# Antibody substitutions against a gamma-butyrobetaine hydroxylase-like domain

The target was a gamma-butyrobetaine hydroxylase-like N-terminal domain-containing protein from Pseudomonadota.

Target sequence: MARPWPETLDFSSADKRLHVRFDDGQAFEIPFETLRVESPSAEVQGHGPGEKKMVTGKKNVGVRAAEPVGRYAVRILFDDGHDSGLFTWDYLYALGEAAR

Starting Fv, with heavy (HC) and light (LC) chains each numbered sequentially: VH: EVQLVQSGAEVKKPGASVKVSCKASGYIFLFLYMHWVRQAPGQGLEWIGGIIPINDKPIYRRKFQGRVTMTADTSTSTVYMELSSLRSEDTAVYYCARDRGPGFKYWGQGTLVTVSS VL: DVQVTQSPSSLSASVGDRVTITCRSSQSLQYSDGIYHLSWYLHKPGKAPQLLIYEASNRASGVPDRFSGSGSGTDFTLTISSLQPEDFATYYCMQGLTSPDTFGQGTKVEIK

The predicted pose of the binder on its target:
Amino acid sequence: MARPWPETLDFSSADKRLHVRFDDGQAFEIPFETLRVESPSAEVQGHGPGEKKMVTGKKNVGVRAAEPVGRYAVRILFDDGHDSGLFTWDYLYALGEAAR
Amino acid sequence: EVQLVQSGAEVKKPGASVKVSCKASGYIFLFLYMHWVRQAPGQGLEWIGGIIPINDKPIYRRKFQGRVTMTADTSTSTVYMELSSLRSEDTAVYYCARDRGPGFKYWGQGTLVTVSS
Amino acid sequence: DVQVTQSPSSLSASVGDRVTITCRSSQSLQYSDGIYHLSWYLHKPGKAPQLLIYEASNRASGVPDRFSGSGSGTDFTLTISSLQPEDFATYYCMQGLTSPDTFGQGTKVEIK
């Protein structure tokens, strides 16, 4: 099946949201808090089903940097020091859909 | 809609360098590869290399290592490919293309580089 | 480097014919997510290449449904179900699994 592919990515510090548009025409605004709380790292998701941690207190979290990882993902570096989550394009798409 | 517009045709002598630009419009490309591909007369398509603009770390096909430099200017959404020590076999149409892995969906119009004495 | 080899190098066909072009890779093009990193392009003189198929079987937007891709592992096929006059072109496969990205040598399709 076709994989969602980003056309734009804009990390807006002003509104604390990632603005992303995909090549199917869908556009999402994903709060930085949502990205941090739902980070696909072992620290947040654990190592198996049911191990996901509830992450709280991230209402005002910022993004200090983002780094491409290969062709399919971005690593987001949060200003609280969390930097171990690799956000694939399809995971960002799923988060965007869920945030609606 | 993504549009890639390349600089105009170039005529160069052997041993010179050429720098081709590729400007993306309607799109912020910081996190995706921009690729360069060429086609010499009578030949097939040949991948030269690619660059993700935000991290300024290109990858080059080994054959071009040492002669090619790819750079990006994120403020103008433009990538550049510079090929040095030109030879007659470098005569080709040079294309930029944006990664839609696994494939290149958007292509520039091509830039003819002619290397002749 | 991963090599991809096309067959045939050229062919002649009539309008309405079913055309099949094959692409064979020196190693599997399947990534760990199950997706095949093979794409097909149409290229006419004086024009930029046009993406037809990505991920082995997905048709790019705006590409007529007479074009289809199939295959798995190392063997892939582009099919044109009913050749049209505008399909006179050279077709390329490309692998994008590992750097360097590599193209097949091309298949020239000539209309009889």

All structures and binding effects here were computed, not measured.

## CDR-H1 along the target's first strand

Design 1 introduced HC F29N and was predicted to bind far better. The phenylalanine had made no stable contact. The asparagine hydrogen-bonded to the backbone of target P6, paired backbone to backbone with target E7, and lay against target T8 and L9. A small polar residue probably suited this exposed backbone. This design became the parent sequence.

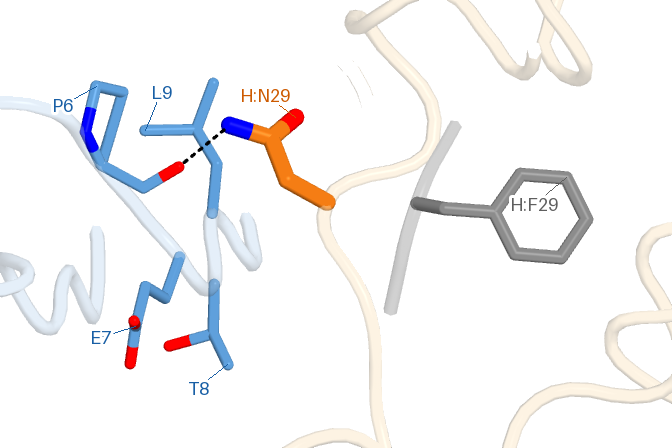
HC F29N beside target P6 to L9, with the old side chain gray, the new one orange and target residues blue. Only one of the repeated predictions is pictured each time, with dashes for its possible hydrogen bonds; the text goes by what most predictions agree on, which may be fewer bonds.

## CDR-H3 and the target's loops

Design 2, combining HC I28N and HC R100Y, was far inferior by the score and was dropped. The arginine had formed a salt bridge with target D23 and a hydrogen bond to the backbone of target R3. Tyrosine still lay against target W5 and hydrogen-bonded to D23, but lost the charge pairing and the R3 bond. LC Y54 also left target A2. HC position 28 only grazed the target either way, making the lost arginine the likelier cause.

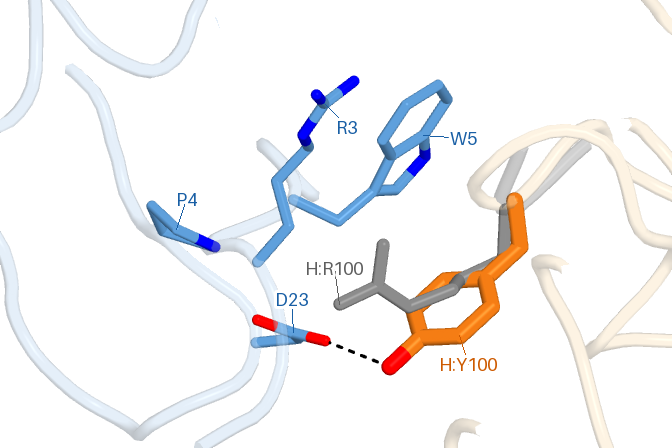
HC R100Y with target R3, W5 and D23.

In design 3, HC P102M and LC G96V were predicted to impair binding severely. Methionine settled against target Y72, which proline had only brushed, and valine kept glycine's backbone hydrogen bond to target R71. These contacts did not explain the loss, and neither substitution was kept.

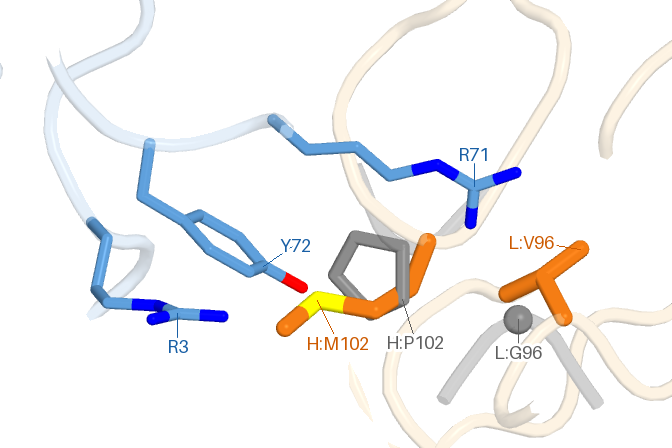
HC P102M and LC G96V with target R3, R71 and Y72.

## CDR-H1 around target L9

Design 4 carried HC N29L, which was expected to hurt. Leucine rested against target P6, T8 and L9 but formed neither of the asparagine's hydrogen bonds. Nonpolar contact apparently could not replace them, so asparagine stayed.

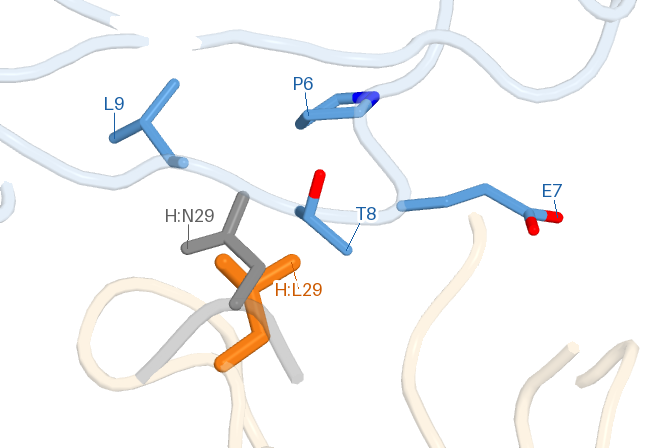
HC N29L with target P6 to L9.

With HC F31V, design 5 was predicted to bind far worse. The phenylalanine had covered a hydrophobic patch of target L9, F11, A66, P68 and V74, whereas valine reached only P68 and W89. HC N29 lost its hydrogen bonds and its contact with target T8, although HC L32 gained contact with target P6 and HC R98 with target E7. Valine was probably too small to fill the patch and hold the loop in place, and it was discarded.

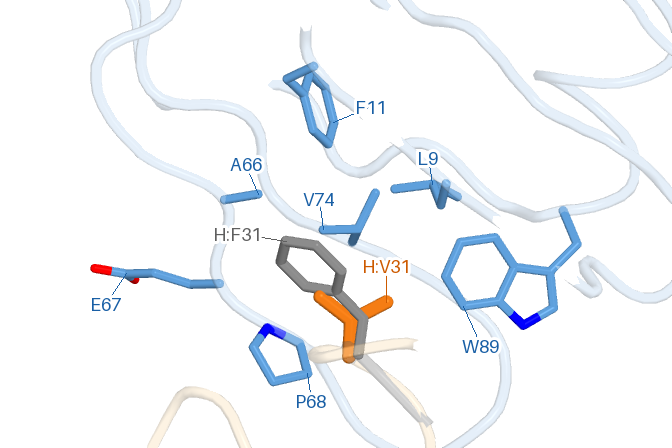
HC F31V among target L9, F11, A66, P68, V74 and W89.

Design 6 brought together HC F31Y, HC I52V and LC H37L, with little predicted change. Tyrosine covered the same patch except target P68, which valine contacted as isoleucine had. Leucine stayed against target Y72 without histidine's hydrogen bond. HC N29 lost its links to target E7 and T8, and LC D33 its salt bridge with target R3. These losses were either cheap or offset, and the parent sequence was retained.

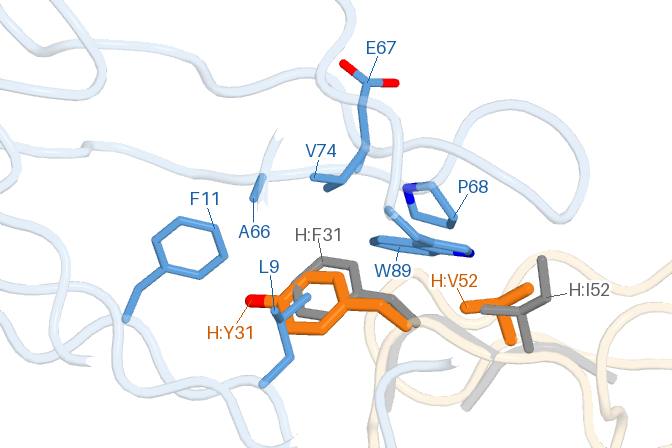
HC F31Y and HC I52V with target L9, F11, A66, P68 and V74.

## Around target R3, W5 and R71

HC Y33E, HC R100M and HC Y106K made design 7 far inferior by the score. No reliable complex emerged, so the new contacts were unknown. In the parent sequence, HC Y33 lay against target R71, HC R100 paired with target D23, and HC Y106 hydrogen-bonded to target E7. Disturbing all three may have removed too much support, and none was carried forward.

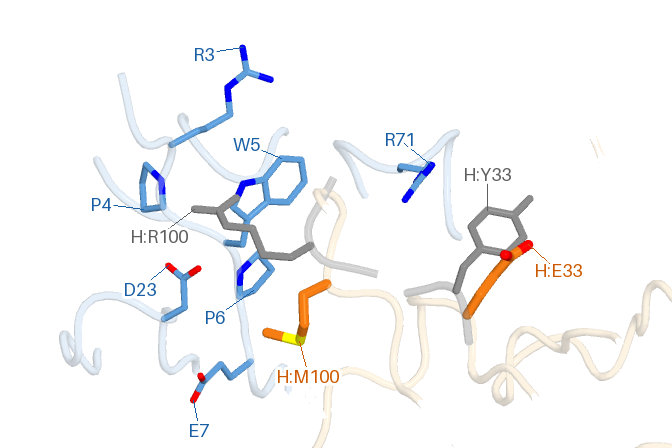
HC R100M and HC Y33E with target R3, W5, D23 and R71.

Design 8, with HC L32F, HC R100M and LC Y31F, was predicted to bind much worse and was set aside. It too could not be placed with confidence. HC L32 had nestled against target W5 and W89, where a ring might have been crowded, while LC Y31 had only skimmed target Y72. Methionine also lacked arginine's charge for target D23, but no single cause was isolated.

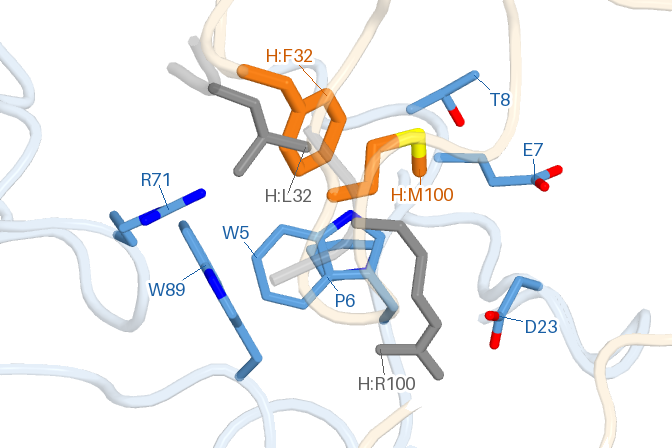
HC R100M and HC L32F, laid onto the parent sequence's pose, with target W5, D23 and W89.

For design 9, HC F31Y and LC D33E were expected to make little difference. Tyrosine kept all of phenylalanine's hydrophobic partners. Glutamate, despite sharing aspartate's charge, lost the salt bridge with target R3. As in design 6, that bridge looked dispensable, unless the tyrosine compensated. The parent sequence stayed unchanged.

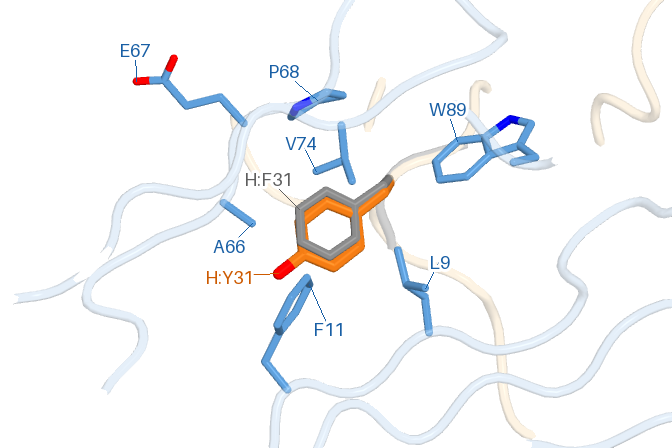
HC F31Y with target L9, F11, A66, P68 and V74.

In design 10, HC L32M, HC R100W and LC G96E were predicted to impair binding greatly and were not kept. The binding mode was too uncertain to assign contacts. The original residues had engaged target W5, W89, R3, D23 and R71, and losing the arginine's charge was again a plausible contributor.

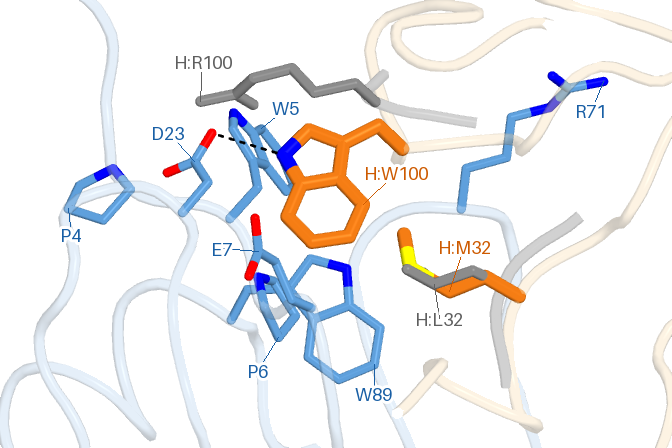
HC R100W and HC L32M with target W5, D23, R71 and W89.

## The hydrophobic patch

Design 11 paired HC F31Y with HC F104Y and was superior by the score, becoming the parent sequence. HC Y31 covered target L9, F11, A66 and V74 but no longer P68, while HC position 104 only grazed target R71 before and after. HC F31Y had appeared in two neutral designs, so HC F104Y may have contributed, but it was never tested alone and the contacts offered no explanation.

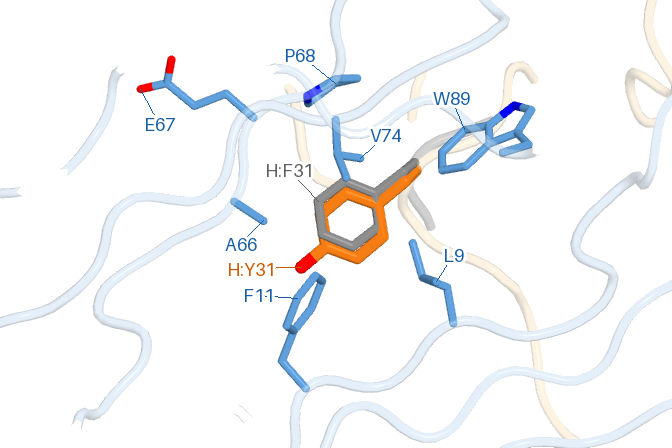
HC F31Y beside target L9, F11, A66, P68 and V74.

HC Y31K, in design 12, was expected to hurt badly. Lysine found no lasting contact in place of the ring's, and the antibody adopted a different pose. Burying a charge in the hydrophobic patch was probably too costly, and tyrosine stayed.

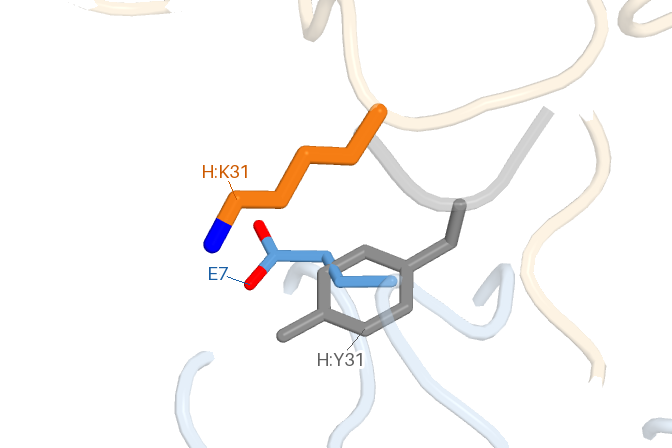
HC Y31K with target E7, the old binder laid onto the new pose.

## The target's N-terminal segment

Design 13 contained HC Y27L and HC R100K and was predicted to bind worse. Leucine scarcely reached target T8, where tyrosine had rested. Lysine kept the target W5 contact and D23 salt bridge but lost the hydrogen bond to the R3 backbone. LC E55 lost its bond to that backbone too, and HC D99 its packing against target W5. Arginine's branched, hydrogen-bonding tip may have offered more than charge, though either substitution could have been responsible. Both were dropped.

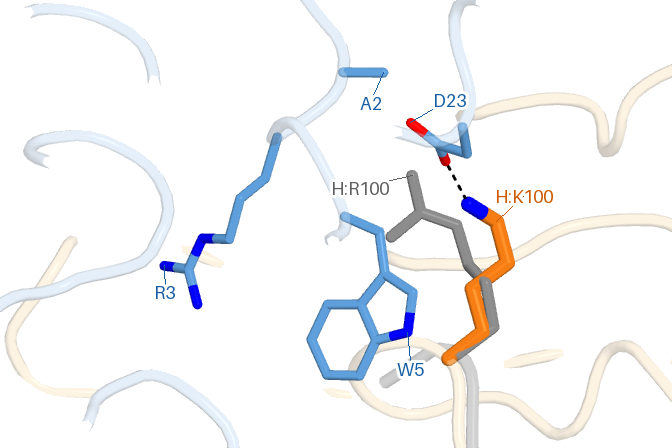
HC R100K with target A2, R3, W5 and D23.

With HC Y27H, HC N29Y and HC Y104D, design 14 was far inferior by the score and was rejected. It yielded no dependable pose. HC Y27 and HC N29 had contacted target T8, and HC Y104 had brushed target R71. Losing the asparagine's hydrogen bond to target P6 was one possible cause, consistent with designs 1 and 4.

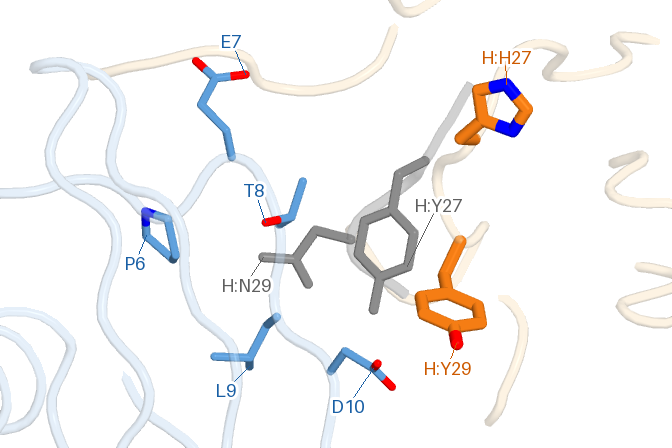
HC N29Y and HC Y27H, laid onto the parent sequence's pose, with target P6 to D10.

Design 15 introduced HC I28L, HC M34I and LC Y31H, which together were predicted to improve binding and were kept. None of the new residues steadily touched the target, and of the old ones only LC Y31 had grazed it, at R3. Nearby, HC Y27 gained a hydrogen bond to the backbone of target L9, and HC N29 gained one to that of target E7 while leaving T8. The substitutions may have acted indirectly, by adjusting how CDR-H1 met the strand.

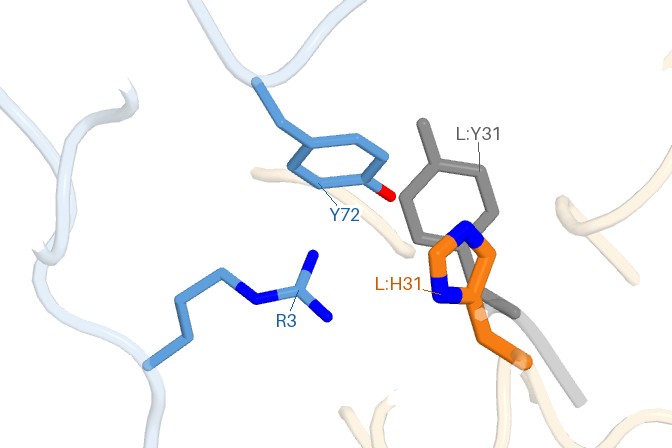
LC Y31H with target R3 and Y72.

## The whole interface

Design 15 was the best overall and was predicted to bind far better than the start. It carried HC I28L, F29N, F31Y, M34I and F104Y, plus LC Y31H.

Final sequence: VH: EVQLVQSGAEVKKPGASVKVSCKASGYLNLYLYIHWVRQAPGQGLEWIGGIIPINDKPIYRRKFQGRVTMTADTSTSTVYMELSSLRSEDTAVYYCARDRGPGYKYWGQGTLVTVSS VL: DVQVTQSPSSLSASVGDRVTITCRSSQSLQHSDGIYHLSWYLHKPGKAPQLLIYEASNRASGVPDRFSGSGSGTDFTLTISSLQPEDFATYYCMQGLTSPDTFGQGTKVEIK

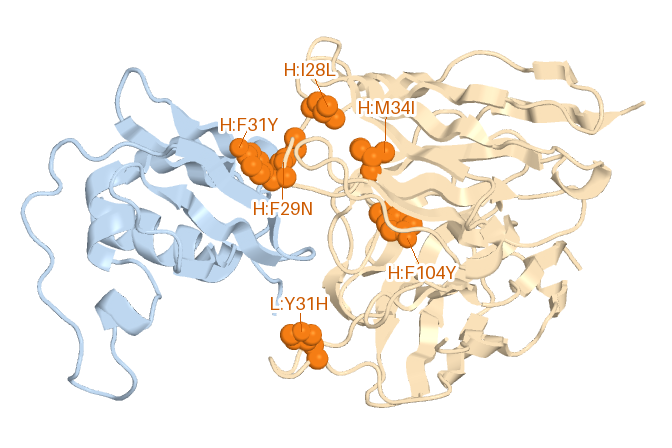
The final complex, with the target pale blue, the binder pale orange and side chains that differ from the start as orange spheres.

The predictions most clearly favored asparagine at HC 29, hydrogen-bonding to the target backbone at P6 and E7, and an aromatic ring at HC 31, covering target L9, F11, A66 and V74. They also appeared to favor arginine at HC 100, linking target R3, W5 and D23, although it was never replaced alone.

Other modelled contacts looked worth preserving but were not individually tested. Acidic HC D99 and LC D101 paired with target R71, HC L32 lay against target W5 and W89, and HC Y27 followed the first strand. The predictions argued against large nonpolar residues at HC 29, small or charged ones at HC 31, and combinations that gave up HC R100.